Researcher: How does an antibody grip a surface of strands and loops where acidic side chains sit among threonines, prolines and glycines? The target is an (S)-ureidoglycine aminohydrolase cupin domain-containing protein from Candidatus Aquiluna sp. IMCC13023.

Target: MNLYETDVTNITEIMAGPWKAIKVVDATPGETLEFSTDGEEHGVFVIEGSFVATIPDGSTFEFKKDMSMTLASGGAASVVAGPEGFKICQVTMRVD

Starting Fv: VH: EVKLEESGGGLVQPGRSMKLSCVASGFPLQNYALNWVRQSPEKGLEWIAQIFIKHFDGETYYSDSVKGRFTISRDDSKSSVYLQMKNLRSEDMGIYYCTWERIDSSNWGQGTSVTVSS VL: DVVMTQTPLSLPVSLGDQASISCRSSQSVQRSSGTDFLHWYLQKPGQSPKLLIHRASNRASGVPDRFSGSGSGTDFTLKISRVEAEDLGVYFCSQRNHYPPTFGGGTKLELK

Predicted complex (target, then binder):
Amino acid sequence: MNLYETDVTNITEIMAGPWKAIKVVDATPGETLEFSTDGEEHGVFVIEGSFVATIPDGSTFEFKKDMSMTLASGGAASVVAGPEGFKICQVTMRVD
Amino acid sequence: EVKLEESGGGLVQPGRSMKLSCVASGFPLQNYALNWVRQSPEKGLEWIAQIFIKHFDGETYYSDSVKGRFTISRDDSKSSVYLQMKNLRSEDMGIYYCTWERIDSSNWGQGTSVTVSS
Amino acid sequence: DVVMTQTPLSLPVSLGDQASISCRSSQSVQRSSGTDFLHWYLQKPGQSPKLLIHRASNRASGVPDRFSGSGSGTDFTLKISRVEAEDLGVYFCSQRNHYPPTFGGGTKLELK
Repeated sequence: MNLYETDVTNITEIMAGPWKAIKVVDATPGETLEFSTDGEEHGVFVIEGSFVATIPDGSTFEFKKDMSMTLASGGAASVVAGPEGFKICQVTMRVD
Repeated sequence: EVKLEESGGGLVQPGRSMKLSCVASGFPLQNYALNWVRQSPEKGLEWIAQIFIKHFDGETYYSDSVKGRFTISRDDSKSSVYLQMKNLRSEDMGIYYCTWERIDSSNWGQGTSVTVSS
Repeated sequence: DVVMTQTPLSLPVSLGDQASISCRSSQSVQRSSGTDFLHWYLQKPGQSPKLLIHRASNRASGVPDRFSGSGSGTDFTLKISRVEAEDLGVYFCSQRNHYPPTFGGGTKLELK
């Protein structure tokens, strides 16, 4: 599947695994994005650019090209895009 | 409640200086990039400057119309962002907003008015 | 800089009318993902601008579904299916794909 050439947004019509969504997300410099999970997990792979994630205890983590961020069920992160923005592949998976 | 509150505007003569303040509440300002945007009847809405968080070396960006004259800065211990404006011109007149860009919501302050007049 | 051109400059309406506002950019505001970084704001008298639509077609939180955005690349449209009194004010489009971010000149939605 080519995410740049298809409008397929419902991965469960194509694949039988625990997948809920696989999508590309773009952000411009300094833009803020919120992640939270309930009954699901996120896997995030950085294609381009960078961001800093802040979790509820105040800890911060930088993610750059070729790095991955994972967010287990019940997690939360607030993300701010770096000066070049970012492009990520986000995978959302069901969990029991 | 997220709130941005600008202050420090007023009447100023051409060639003089003025410093604007933006106080943030309801969120940890230190984790976010902020902007200044101005609005004038003549030029409408104009982006002026952006400041990034300390993790990105506090990098700053400016519109060409103010580069070299204006300085954006932050003091996270006071939850504040500033705009130091030097050598003010008549074309700098307008309402100055401090803004926080979030993907699906608008966080602009109410603005502070700058009048440049002799 | 990317020039954002809005038409019309003024749009007189009666309440209940459908309204349509156009925004054209001098360069594509689409990134390689296919996302159009084109946003719409409403400014009511005495207030700061408020986000209505982000990324061409996504309504911001709390925005009624009578507002819809469409278009891609360089040509974008904001539609209001039935104008209400609270919709009166000035509408701005904005692009954030190219440095520096830029705004359209505004469209005033006003009663006839």

Modeller: The structures are predictions, and every change in binding is computed from them rather than measured. Numbering is sequential along each chain. Antibody residues carry VH or VL, and unprefixed residues are the target's.

Researcher: VH N31 rests against T54, and VL F37 against D26, A27 and T28. What does VH N31->S / VL F37->W do?

Modeller: Computed binding goes down sharply. The serine hydrogen-bonds to T54 and the tryptophan extends to E31, while VL R55 loses its bonds to E31 and the D26 backbone. The larger ring may crowd that patch, but either mutation could be responsible.

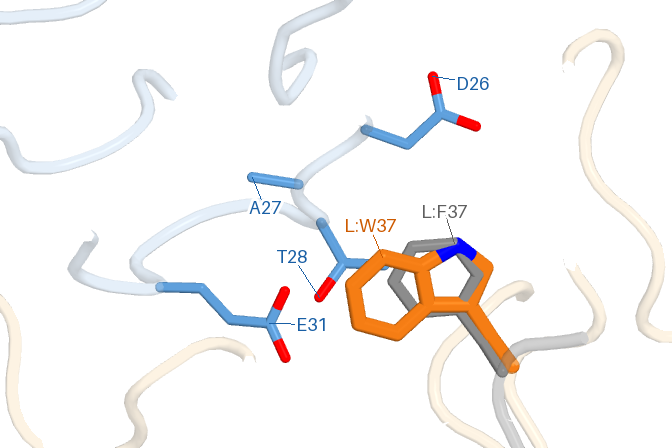
VL F37->W beside D26, A27, T28 and E31, with the old side chain gray, the new one orange and target residues blue. Only one of the repeated predictions is pictured each time, with dashes for its possible hydrogen bonds; only those that persist from model to model count as bonds in the text.

Researcher: And VH I103->L / VL S33->F? The isoleucine touches L33 and pairs backbones with T32; the serine hydrogen-bonds to D26.

Modeller: It scores below the baseline, still the starting design. Leucine keeps both contacts, whereas phenylalanine leaves D26 for V24. VL S32 picks up D26, but VL R55 again loses its bonds, so the cost may lie in this polar rearrangement.

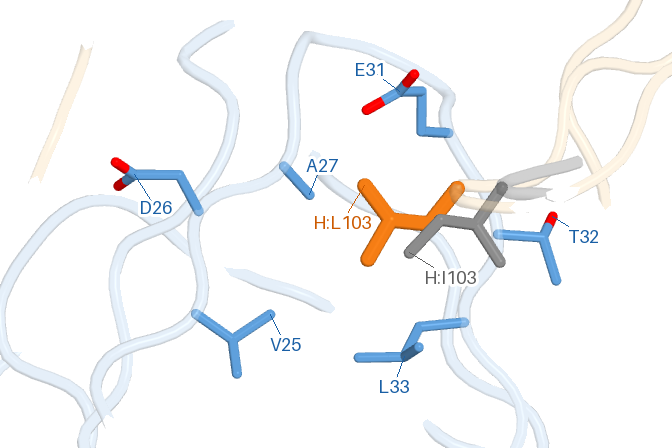
VH I103->L near E31, T32 and L33.

Researcher: VH F52 lies across P29, G30, G82 and P83. What about VH F52->N / VL S33->M, which also removes that hydroxyl facing D26?

Modeller: Predicted binding is essentially unchanged. Asparagine bonds to the A81 backbone, methionine reaches T9, K23 and V24, and VL S32 bonds to D26. These gains may offset the lost ring.

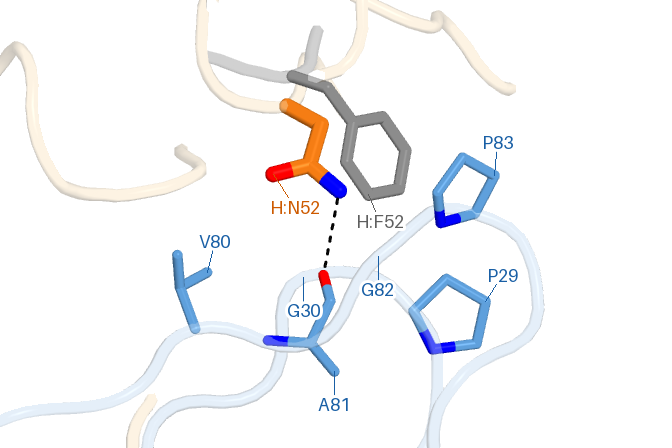
VH F52->N among P29, G30, A81 and P83.

Researcher: Take VH F56->L / VL R55->D. The ring covers F51, V52 and A81 through P83; the arginine bonds to E31 and the D26 backbone.

Modeller: That underperforms badly in silico. No reliable bound structure emerges, so I cannot describe new contacts. Shrinking the ring and placing an acid near two acids are both plausible costs.

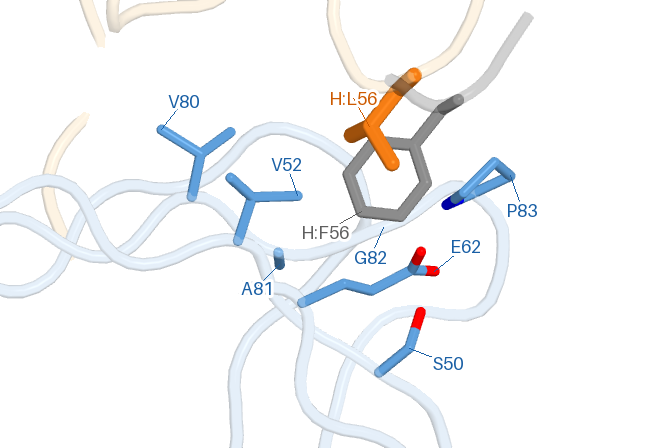
VH F56->L with V52, A81, G82 and P83.

Researcher: What if VH N31->V / VH F52->T alters the contacts with T54 and the proline-glycine patch?

Modeller: It is predicted to bind much worse, again without a trustworthy placement. Threonine may replace neither the ring's coverage nor the backbone bond that asparagine makes there.

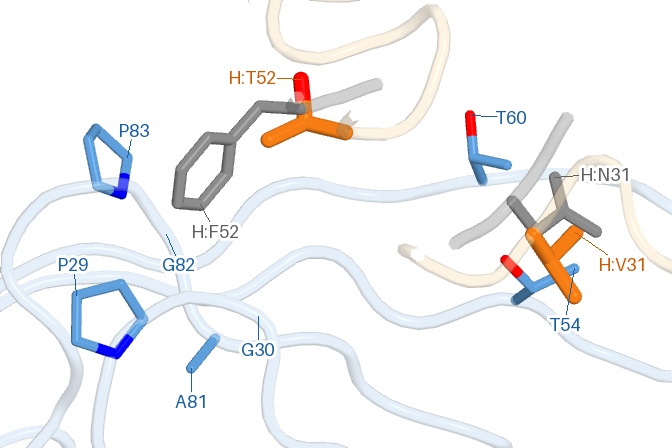
VH N31->V / VH F52->T with T54, P29, G30 and P83.

Researcher: VL R31 forms a salt bridge with D26. How does VL R31->F / VL F37->L fare, also replacing the ring over D26 through T28?

Modeller: Far below the baseline. The new phenylalanine meets D26 without pairing its charge, and leucine only grazes T28. A carboxylate probably makes a poor neighbour for this nonpolar replacement.

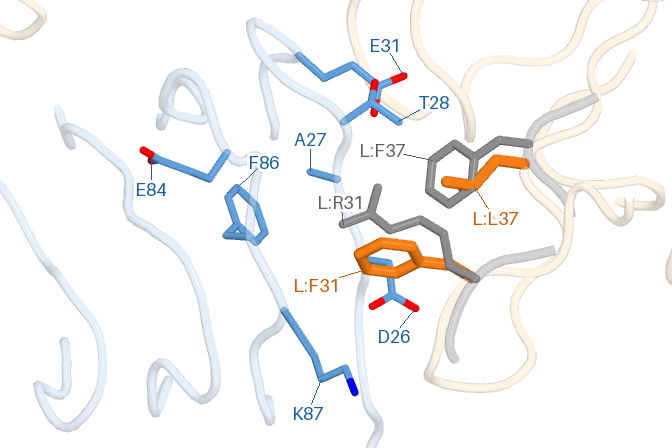
VL R31->F / VL F37->L around D26, A27 and T28.

Researcher: In VH R102->S / VL S32->T, the old arginine touches T32 and the old serine bonds to K87. Any effect?

Modeller: Computed binding holds about steady. Both replacements keep those contacts, suggesting that arginine's length and charge are dispensable here.

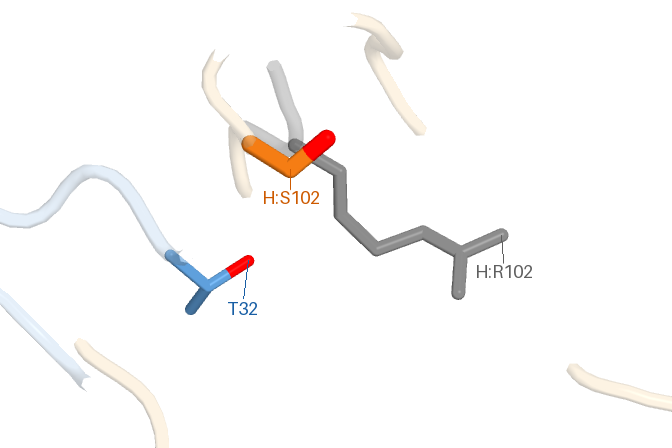
VH R102->S beside T32.

Researcher: VH H55 touches V52 and hydrogen-bonds to E62. What about VH H55->Q / VH R102->S, repeating the mutation beside T32?

Modeller: Predicted binding is improved, and both mutations enter the baseline. Glutamine keeps V52 and bonds to T60, serine keeps T32, and VH I53 gains V80. Since the serine also appears in a neutral design, glutamine's flexible amide is the likelier contributor, though it is not isolated.

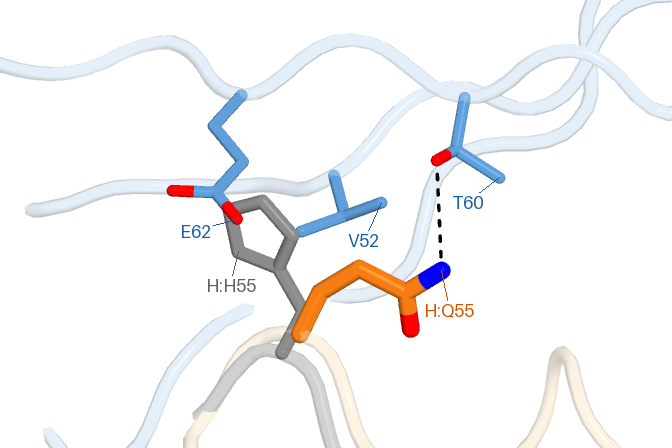
VH H55->Q with V52, T60 and E62.

Researcher: VH E101 pairs backbones with T32, while VL Y99 has no consistent partner. What follows from VH E101->S / VL Y99->R?

Modeller: It outperforms the baseline in silico, so both are carried forward. Serine preserves the pairing, and arginine lies against P29 and bonds to the P83 backbone. Removing an acid and adding a base may also suit this acidic surface.

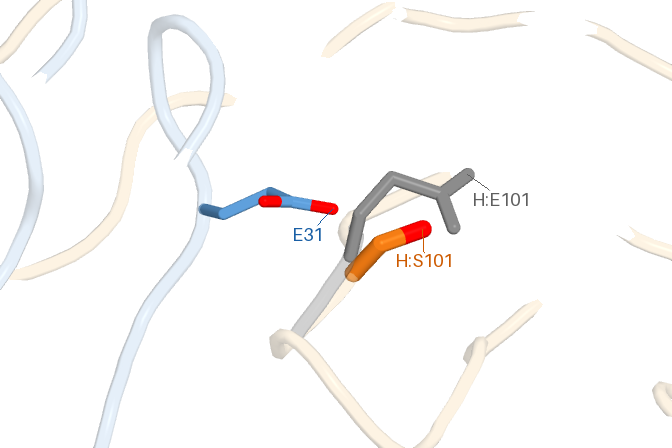
VH E101->S near E31.

Researcher: From there, consider VH F52->T / VL S33->N, replacing the ring on the prolines and the serine bonded to D26.

Modeller: Computed binding goes down steeply. Threonine finds no lasting contact, and asparagine merely brushes V24 and D26. VH Y61 and VL R99 lose their hold on P83, suggesting that the disruption spreads to neighbours.

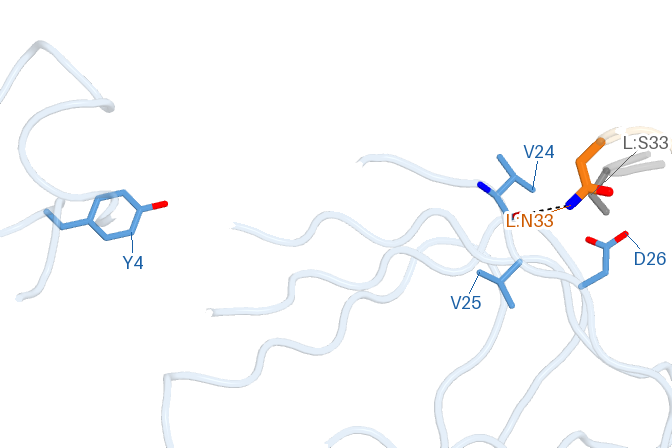
VL S33->N near V24 and D26.

Researcher: Does VH N31->Q / VH F52->I suit their respective partners, T54 and the proline-glycine patch?

Modeller: Predicted binding is greatly reduced. Glutamine retains T54, but isoleucine scarcely reaches G30. Hydrophobicity alone apparently cannot substitute for a flat ring.

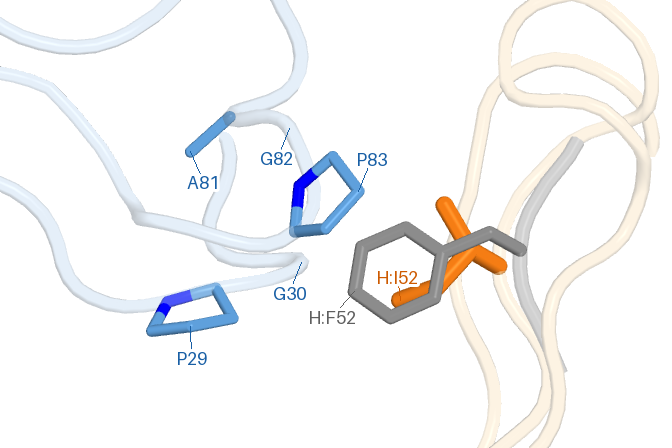
VH F52->I facing P29, G30, G82 and P83.

Researcher: VH A33 sits against G30, and VH S102 against T32. How about VH A33->Q / VH S102->Q?

Modeller: It scores far below the baseline. The glutamines add hydrogen bonds to the G30 backbone and E34 respectively, but VH Q50 loses its bond to the P29 backbone. Extra bulk at the alanine's position may displace existing contacts.

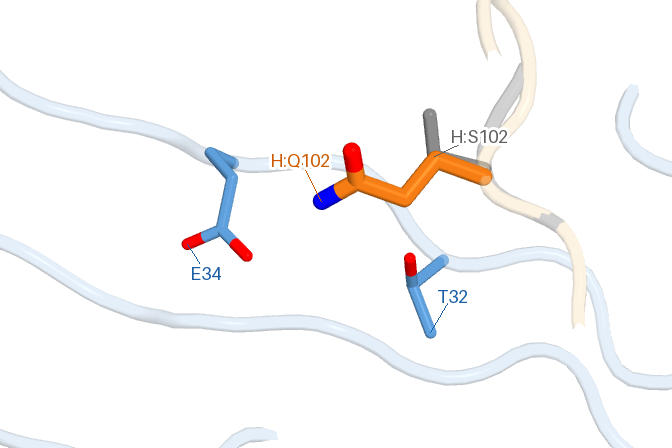
VH S102->Q beside T32 and E34.

Researcher: And VH F56->W / VL S33->N? That ring now spans S50 through V52 and A81 through P83, and the serine holds D26.

Modeller: This design is predicted to bind worse. Tryptophan keeps those partners and adds V80, while asparagine trades D26 for V24. The lost hydrogen bonds may outweigh the added packing.

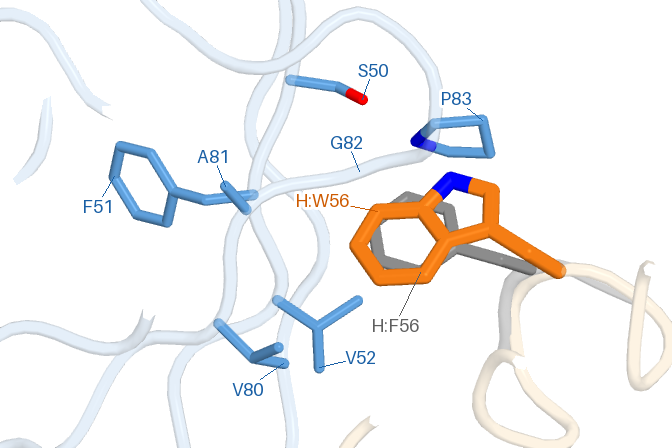
VH F56->W against S50 through V52 and V80 through P83.

Researcher: What does VH S102->K / VL F37->I do, given the old contacts with T32 and with D26 through T28?

Modeller: It scores level with the baseline. Lysine touches T32 and E34, isoleucine keeps only T28, and VL R55 regains its bonds. Better charge pairing may compensate for reduced packing.

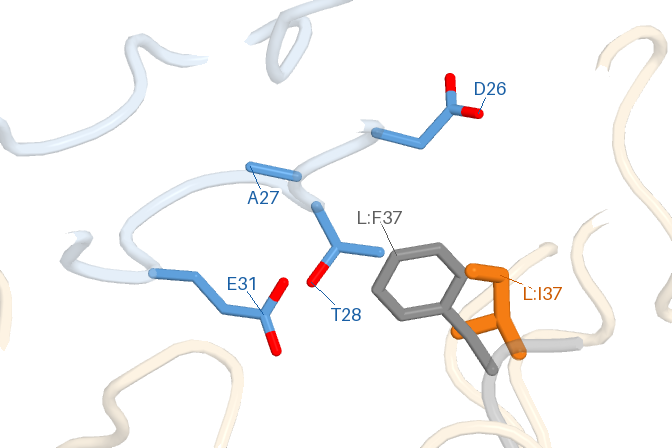
VL F37->I with D26, A27, T28 and E31.

Researcher: Suppose VH A33->F / VL R31->K replaces the methyl on G30 and the arginine that touches T28 and bridges to D26?

Modeller: It underperforms heavily in silico. The new ring takes P29, G30 and G82 from VH F52, which suggests competition for space. Lysine touches D26 but forms no salt bridge, another possible cost.

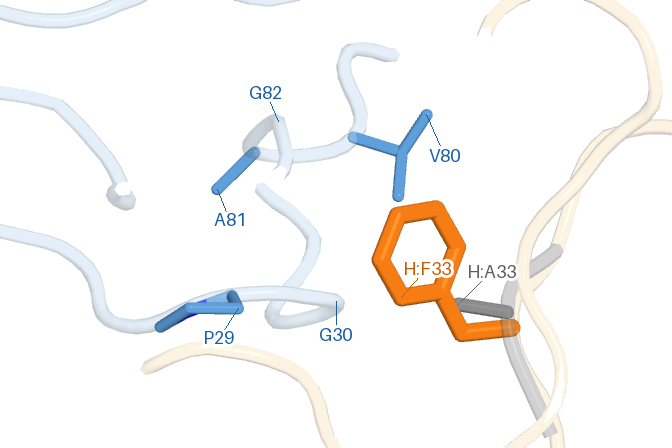
VH A33->F among P29, G30, V80 and G82.

Researcher: VH Y32 leans on T32. What happens with VH Y32->V / VL R31->T, again removing the arginine at D26?

Modeller: Predicted binding hardly moves. Valine only skims T32, but the new threonine and VL T35 both hydrogen-bond to D26, perhaps standing in for the salt bridge.

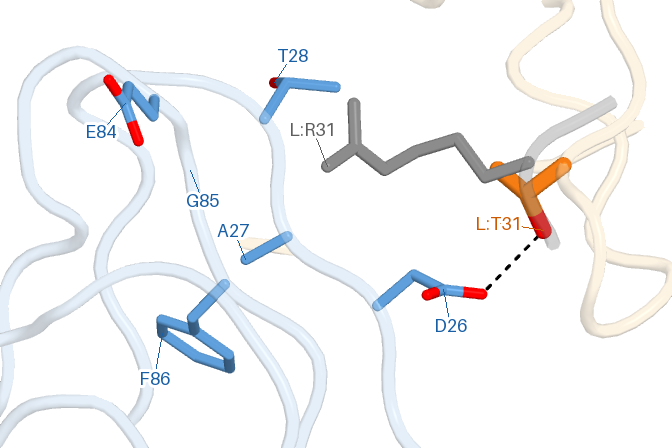
VL R31->T near D26, A27 and T28.

Researcher: And VH Y32->T / VH Q55->E? The tyrosine contacts T32; the glutamine touches V52 and E62 and bonds to T60.

Modeller: Computed binding stays about the same. The new threonine has no stable partner, while glutamate keeps V52 and the T60 bond. That bond may matter more than the side chain's charge.

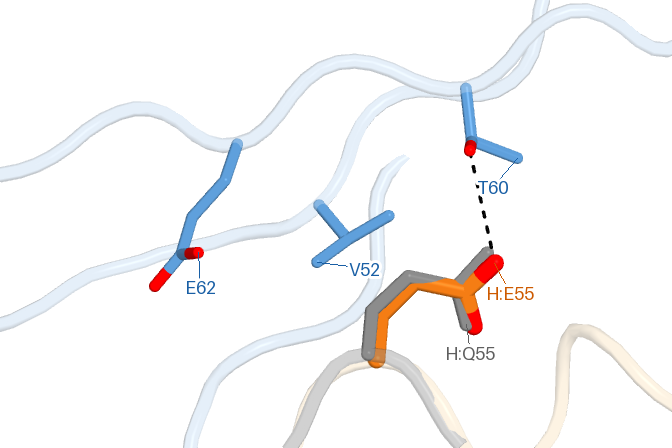
VH Q55->E with V52, T60 and E62.

Researcher: Which design comes out best overall?

Modeller: The one carrying VH H55->Q / VH E101->S / VH R102->S / VL Y99->R. It is predicted to bind far better than the start, with a confidently modelled interface.

Its sequence: VH: EVKLEESGGGLVQPGRSMKLSCVASGFPLQNYALNWVRQSPEKGLEWIAQIFIKQFDGETYYSDSVKGRFTISRDDSKSSVYLQMKNLRSEDMGIYYCTWSSIDSSNWGQGTSVTVSS VL: DVVMTQTPLSLPVSLGDQASISCRSSQSVQRSSGTDFLHWYLQKPGQSPKLLIHRASNRASGVPDRFSGSGSGTDFTLKISRVEAEDLGVYFCSQRNHRPPTFGGGTKLELK

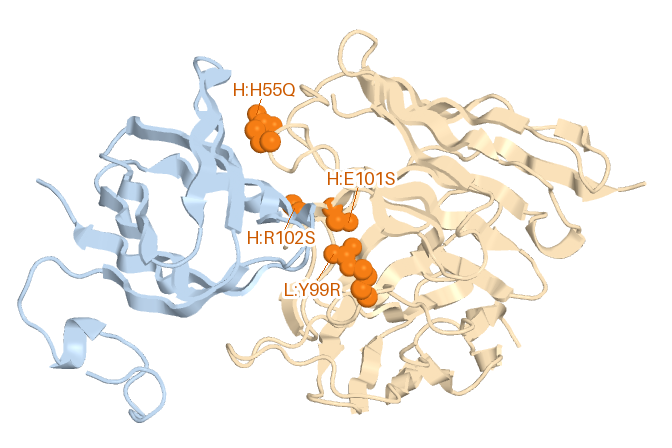
The whole complex, with the target pale blue, the antibody pale orange and mutated side chains as orange spheres.

Researcher: So what does this target want from a binder?

Modeller: The predictions favor backbone pairing with T32 through VH S101 and VH I103, and aromatic rings at VH 52 and VH 56 over the proline-glycine patch, with a small residue at VH 33. They also favor a side chain at VH 55 that can hydrogen-bond to T60, and arginine at VL 99 together with serine at VH 101. The target's acids suit polar partners: VL R31 and VL S33 for D26, and VL R96 for E31.

They argue against bulk at VH 33, branched residues at VH 52, and removing bonds to D26 without replacing them. VH 32 and VH 102 look more tolerant. Because the mutations all come in pairs, each single-position preference remains an inference.